The starting design is a helical minibinder of 85 residues, set against a thioredoxin family protein from a Bacteroidota bacterium. The structures and binding outcomes that follow all come from computational prediction, not from measurement.

Target sequence: MKKGIIILLWIVLMPANSCRTGDPNDAGIFVADADYIQIVLFHLEQRCESCNAVENETLWLLEEEYSEEVLSGELRFIPLNFQTESGKKAARLLRASGQTLFVVKGDSIEDLTSPAFMYASTHPDYYQEALRTVLDKYLE

Starting design: SEEEEEEKRMKKVRKLLRKLRRKVTKEVKEGREFREVREFKRKKVAEFMEELLEMPEEEMEEAVEKFAKELIKKLKKLIKKLKKQ

Computed backbone of the complex, before any changes:
């Protein structure tokens, strides 16, 4: 009797697009003076296309080139709704004044807002090269 | 200490894999649009990481170069197949 077929359930963890930003269960919290890298995207409750492009291109780069560092906890992506209390607190700590992208390690802050919002939608390679450069510097 | 040596080894392997992924992505940019290509790449690199961890350090760089060439070739063939659909 050969009925021992174990059907492996293909549990496709569909990544929920972060279109539900502003959920009370924010997945990431900004931590001041952390010894790991934090990529902080400040966005509004109503995300524009450019905010979505920045998040999508960031996640793609991390999955494609930095998956080990994400798994080890050396690198985190933290989208924060600027209009929530936790987002406002982080924005005050980082001195963000609106929609921004920061890369933070310890007390070092790199502001990549310009290349992120200028290029993520139209020239994603340009944004990703700027981000890659900072990430590699901080991983040294 | 043994812990320090193992951590140095892991750091080297991670750095080599990051360079490998970057080279492959650059050589096969058109594969980004195909989920099958991204999944195949991830699977093959993960399998190769296990081989690197078992390998003498002096052999790692040559093995990475050989693997990168073969992976790029396979990815280009897969992309060509997918474009014919």
């Amino acid at each position: 009797m050969k009925k021992g077929i174990i059907i492996l359930l293909w549990i496709v963890l569909m990544p929920a697009n972060s279109c539900r930003t502003g959920d009370p269960n924010d997945a990431g919290i900004f931590v001041a003076d952390a010894d790991y890298i934090q990529i902080v995207l400040f966005h509004l409750e109503q995300r524009c296309e450019s905010c979505n492009a920045v998040e999508n291109e960031t996640l793609w780069l991390l999955e494609e080139e930095y998956s080990e560092e994400v798994l080890s906890g050396e690198l985190r992506f933290i989208p924060l709704n600027f209009q929530t209390e936790s987002g406002k607190k982080a924005a005050r700590l980082l001195r963000a004044s609106g929609q921004t992208l920061f890369v933070v390690k310890g007390d070092s802050i790199e502001d990549l807002t310009s290349p992120a919002f200028m290029y993520a939608s139209t020239h994603p390679d340009y944004y990703q090269e700027a981000l890659r450069t900072v990430l590699d510097k901080y991983l040294e | 200490s043994e812990e320090e040596e193992e951590e140095k080894r892991m750091k080297k392997v991670r750095k080599l894999l990051r360079k490998l992924r970057r080279k492959v992505t650059k050589e096969v940019k058109e594969g980004r649009e195909f989920r099958e290509v991204r999944e195949f790449k991830r699977k093959k690199v993960a399998e190769f990481m296990e081989e690197l961890l078992e390998m003498p350090e002096e052999e790692m760089e040559e093995a990475v170069e050989k693997f990168a060439k073969e992976l790029i070739k396979k990815l280009k063939k897969l992309i060509k197949k997918l474009k014919k659909q």

The binder lays mostly basic side chains across an acidic, helical face of the target. From helix 1, R14, R18, R21 and R22 meet the target's E64, E65, Y66, E68, E69, R132 and D136, while T25 rests on target W60. From helix 2, K29 pairs with target D125 and R32 with target E57. Helix 3 brings K41, R42 and M49 to the target's E64, E63 and E68, respectively. Each design below alters the binder and is compared with the parent, the best design up to that point.

What does R18Q, in helix 1, do to binding?

Prediction: Computed binding goes down. R18 packs against target Y66 and forms salt bridges with target E69 and D136. The glutamine design cannot be placed with confidence, so the loss of charge is only a likely explanation.

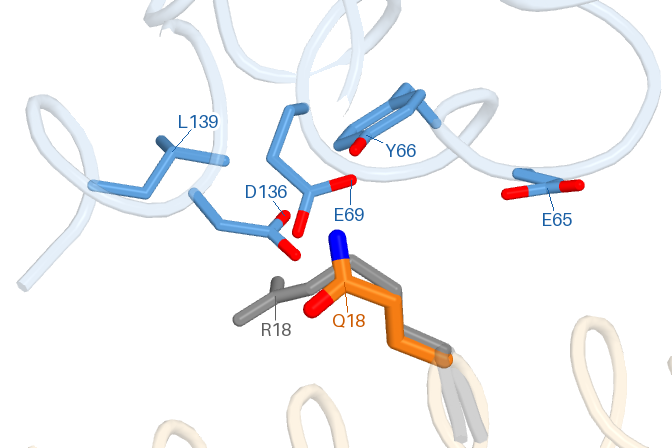
R18Q laid onto the parent's pose near target Y66, E69 and D136, with the old side chain gray, the new one orange and target residues blue. Only one of the repeated predictions is pictured each time, with dashes for its possible hydrogen bonds; a bond that most other predictions lack is treated as absent in the text.

How does T25N, farther along helix 1, compare?

Prediction: The change is predicted to be neutral. Threonine rests on target W60, whereas asparagine only grazes target E64 and E65. The starting design remains the parent.

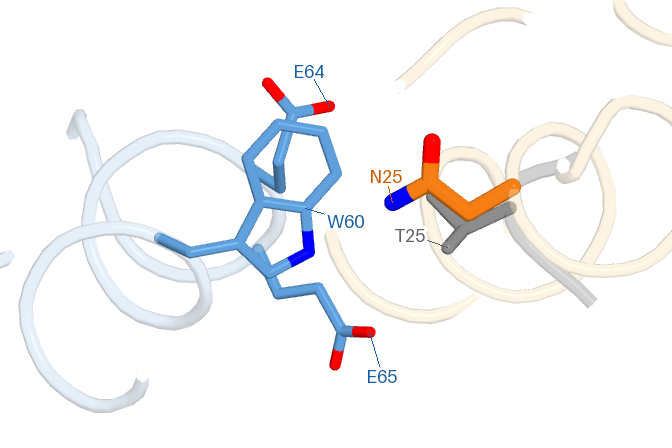
T25N with target W60, E64 and E65.

What follows from R42Y in helix 3?

Prediction: The design scores below the parent. R42 lies against target E63 and pairs with its carboxylate. Tyrosine cannot supply that positive charge, which may explain why no reliable pose emerges.

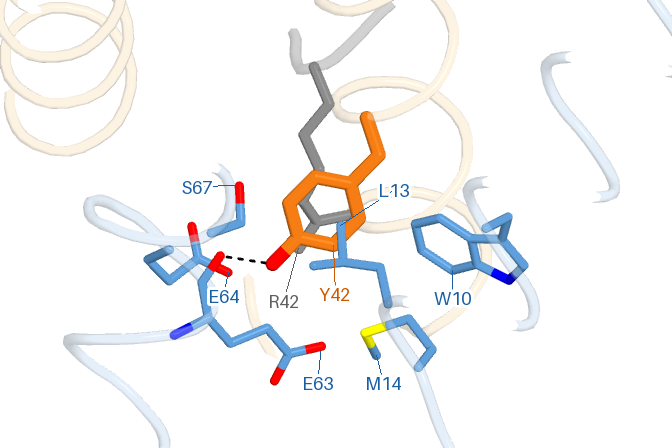
R42Y with target E63, E64 and S67.

How does R21G+R32K, spanning helices 1 and 2, fare?

Prediction: The pair is predicted to diminish binding. In the parent, R21 packs against target E64 and E65 and pairs with E68, while R32 pairs with target E57 and lies on W60. Glycine removes a side chain and tends to destabilize helices, and lysine lacks arginine's flat guanidinium group. The pose is uncertain, and neither change can be singled out.

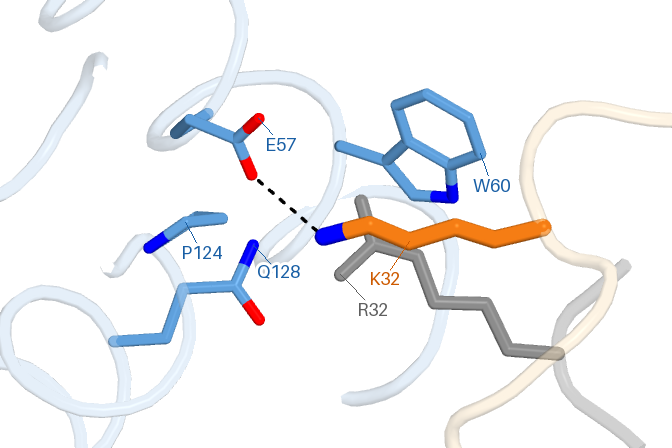
R32K with target E57 and W60.

What happens with R21K alone?

Prediction: Computed binding goes up, and this design becomes the parent. Lysine keeps the salt bridge with target E68 and the packing on E65, and adds a hydrogen bond to target S67. That bond may outweigh the packing lost between position 21 and target E64, and between binder T25 and target W60.

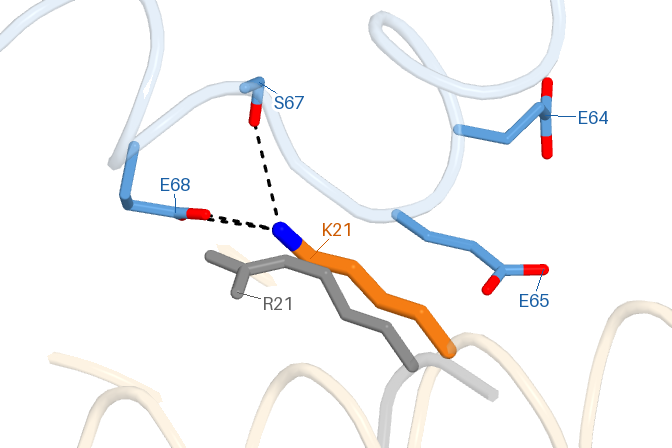
R21K with target E64, E65, S67 and E68.

What is the effect of T25N+R38M, in helices 1 and 3?

Prediction: The combination is predicted to be beneficial and is carried forward. T25 only skims target E64 and E65 in the parent, but N25 hydrogen bonds to E65. R38 packs on target W60, and M38 extends that packing to E64. Binder R14 also settles against target E68, and R42 gains a salt bridge with target E64. T25N was neutral on an earlier parent, but this comparison cannot divide the credit.

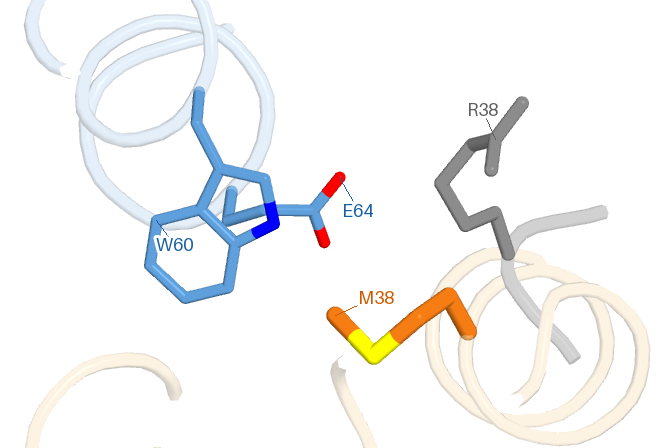
R38M with target W60 and E64.

How does K11Q, early in helix 1, affect the design?

Prediction: It is predicted to be deleterious. K11 just brushes target E74, and glutamine makes no lasting contact. Nearby, binder R14 loses its salt bridge with E74, so the lysine may contribute indirectly.

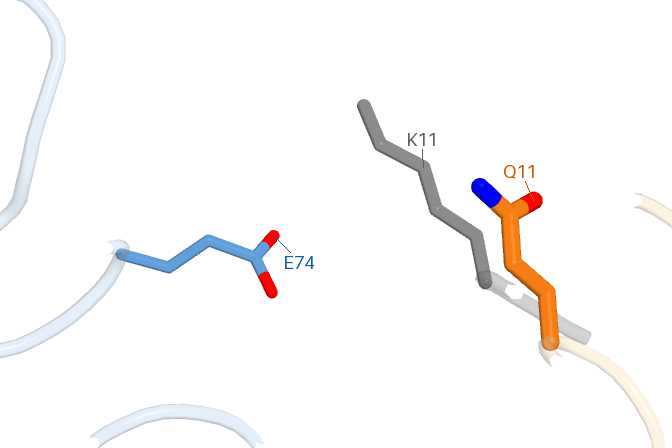
K11Q with target E74.

Where does R32M, in helix 2, leave binding?

Prediction: Computed binding falls. Arginine's salt bridge with target E57 and its packing on W60 give way to methionine packing on target E64. The pose shifts, and binder R14 gains contact with target S72, apparently too little to compensate.

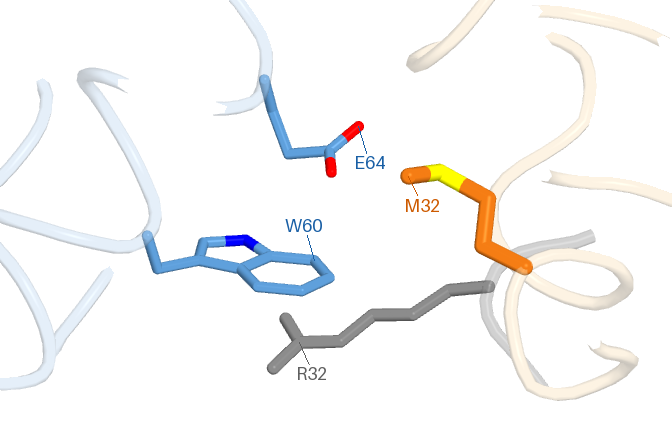
R32M with target W60 and E64, the old binder laid onto the new pose.

What about K11P?

Prediction: This design scores below the parent. The faint contact with target E74 disappears, which alone explains little. As with glutamine, positive charge is removed near an acidic surface, and proline may also disturb helix 1.

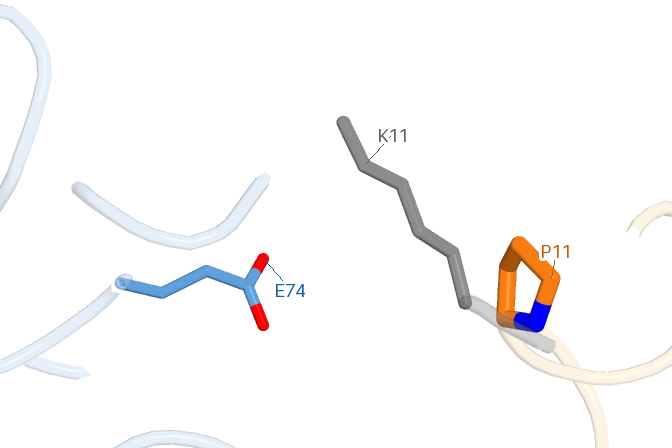
K11P with target E74.

What does R42H do in helix 3?

Prediction: It is predicted to diminish binding sharply. R42 forms salt bridges with target E63 and E64. Histidine still packs on E63 and hydrogen bonds to E64, but it is shorter and mostly uncharged, suggesting that touching these glutamates is no substitute for pairing with their charge.

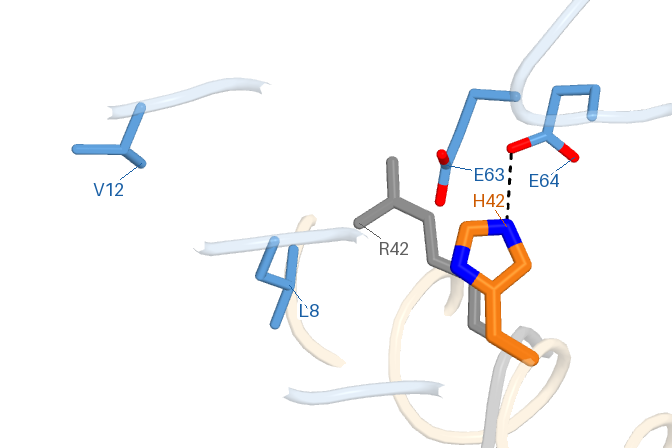
R42H with target E63 and E64.

How does N25A compare with the parent?

Prediction: Computed binding goes down. Asparagine's amide hydrogen bonds to target E65, while alanine has no stable contact with the target. Although alanine favors helices, the polar contact seems to be worth more in this parent.

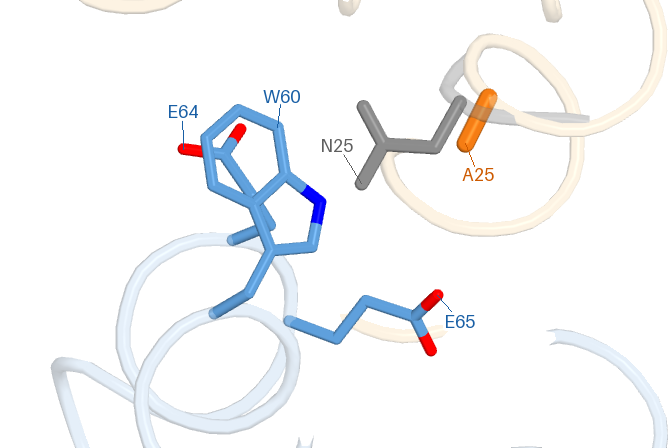
N25A with target W60, E64 and E65.

What comes of R32F?

Prediction: The design scores about level with the parent and is not adopted. Phenylalanine gives up the salt bridge with target E57 but stays on W60. The pose shifts, and binder R14 gains packing on target E69 and S72. Set beside R32M, this suggests that a flat group against W60 matters more here than charge.

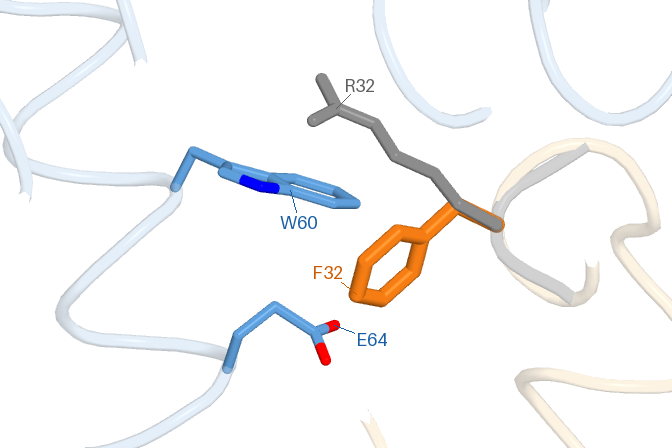
R32F with target W60 and E64, the old binder laid onto the new pose.

How does R22H, in helix 1, fare?

Prediction: It is predicted to boost binding greatly, giving a new parent. R22 pairs with target E65 and D136 and hydrogen bonds to Y66, but holds its positive charge close to target R132. Histidine hydrogen bonds to E65, Y66 and D136, and packs against these and R132. A compact, largely neutral ring plausibly satisfies the polar groups without the repulsion. Binder N25 also gains packing on target E65, and K26 pairs with target E129, though it now sits near R132 itself.

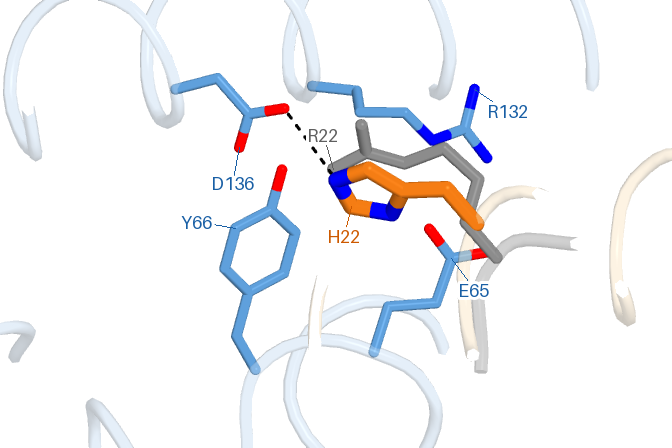
R22H with target E65, Y66, R132 and D136.

What is the result of R32F+K41R, in helices 2 and 3?

Prediction: Computed binding drops steeply. The parent's R32 engages target E57 and W60, and its K41 pairs with target E64, but the new design has no dependable pose. The earlier neutrality of R32F casts suspicion on K41R. However, the parent has since changed, and K41R is not tested alone.

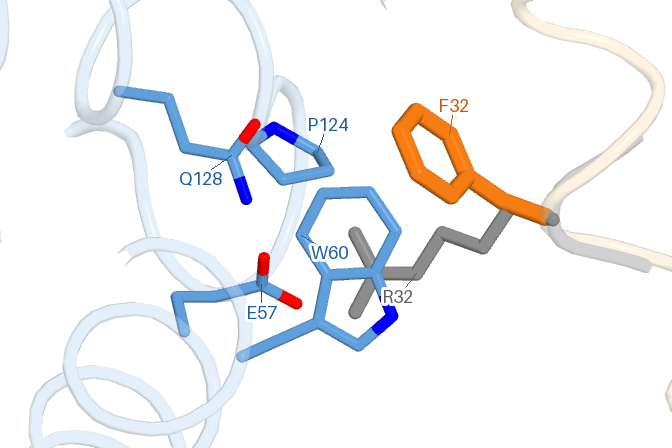
R32F near target E57 and W60, the variant laid onto the parent's pose.

What does R42E do?

Prediction: The change is predicted to be deleterious. Arginine's salt bridges with target E63 and E64 vanish, and glutamate finds no steady partner, probably because like charges repel. Binder K26 is no longer close to the charge of target R132, but any relief is evidently insufficient.

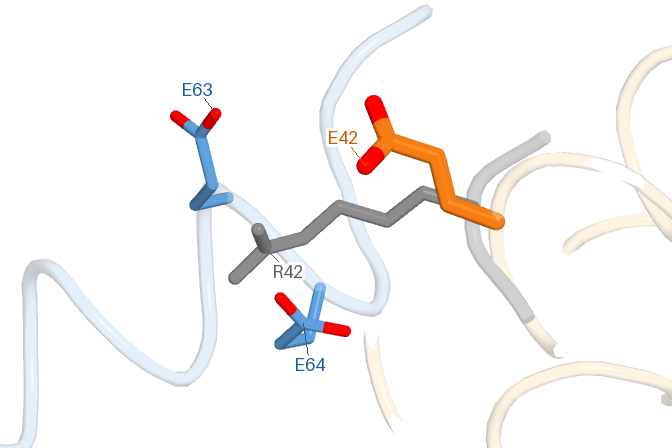
R42E with target E63 and E64.

How does H22K compare?

Prediction: It scores below the parent. Lysine packs on target R132 and pairs with D136, but loses histidine's hydrogen bonds and packing with E65 and Y66. Binder R18 gains packing on target E69, while K26 loses its packing on R132. Both lysine and arginine thus trail histidine, consistent with a site that prefers a polar ring to a positive charge.

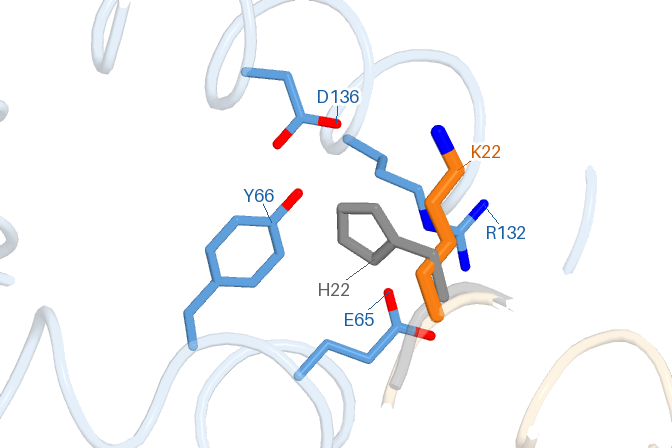
H22K with target E65, Y66, R132 and D136.

What is the effect of M49K in helix 3?

Prediction: Computed binding rises, and this design takes over as parent. Methionine only packs against target E68. Lysine's long chain preserves that contact while its amine adds a salt bridge, the likely source of the gain. Binder L17 also comes to rest on E68.

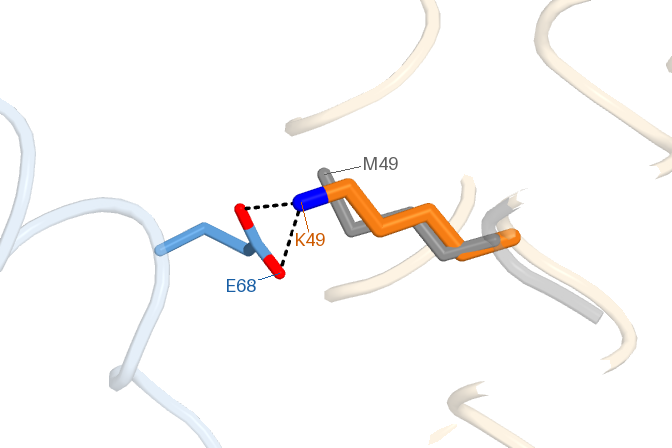
M49K with target E68.

What happens with M38R, which restores the starting residue?

Prediction: It is predicted to diminish binding. Methionine packs on target W60 and E64, whereas arginine keeps only W60, and binder H22 loses its packing on target D136. This isolates position 38 and suggests that nonpolar packing serves it better than charge, even beside a glutamate.

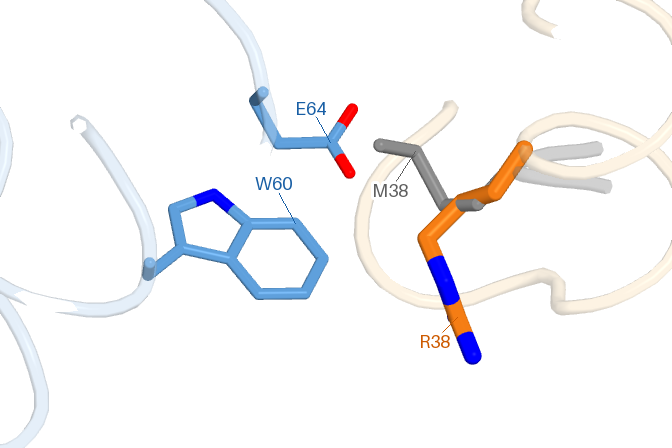
M38R with target W60 and E64.

How does R18K, in helix 1, fare?

Prediction: The design scores far below the parent. R18 packs on target Y66 and L139 and bridges E69 and D136, but lysine retains only Y66 and D136. Binder R14 gains a salt bridge with target E68, yet L17 leaves E68, K21 loses its hydrogen bond to target S67, and H22 stops packing on D136. Together with R18Q, this suggests the site needs arginine's reach and broad guanidinium as well as its charge.

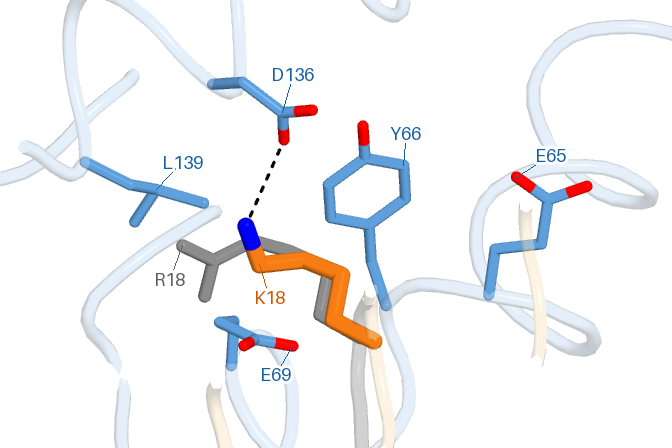
R18K with target Y66, E69, D136 and L139.

The best design overall carries R21K+R22H+T25N+R38M+M49K. Its predicted binding is far better than that of the starting design, and its interface is modelled with confidence.

Final design: SEEEEEEKRMKKVRKLLRKLKHKVNKEVKEGREFREVMEFKRKKVAEFKEELLEMPEEEMEEAVEKFAKELIKKLKKLIKKLKKQ

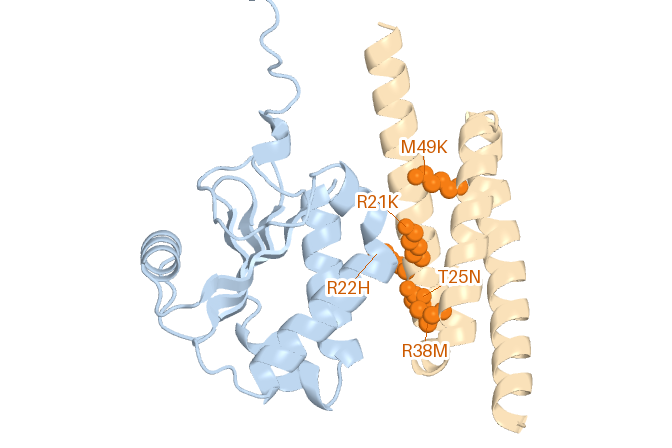
The final complex, with the target pale blue, the binder pale orange and side chains that differ from the start as orange spheres.

For this target, the predictions favor positive side chains matched to particular acidic sites. Binder position 18 calls for arginine spanning target E69 and D136, and position 42 for arginine beside target E63 and E64. Lysine suits position 21 near target S67, position 49 at target E68, and position 11 near target E74. Binder R14, K26, K29 and K41 supply further salt bridges, though none is tested alone.

Elsewhere, shape and hydrogen bonding appear to count for more. The predictions favor histidine at binder position 22, among target E65, Y66, R132 and D136, and asparagine at 25 to bond with E65. Around target W60, they favor methionine at 38 and a flat side chain, arginine or phenylalanine, at 32. They argue against removing the charge at 11, 18 or 42, placing arginine or lysine at 22, and treating those two basic residues as interchangeable.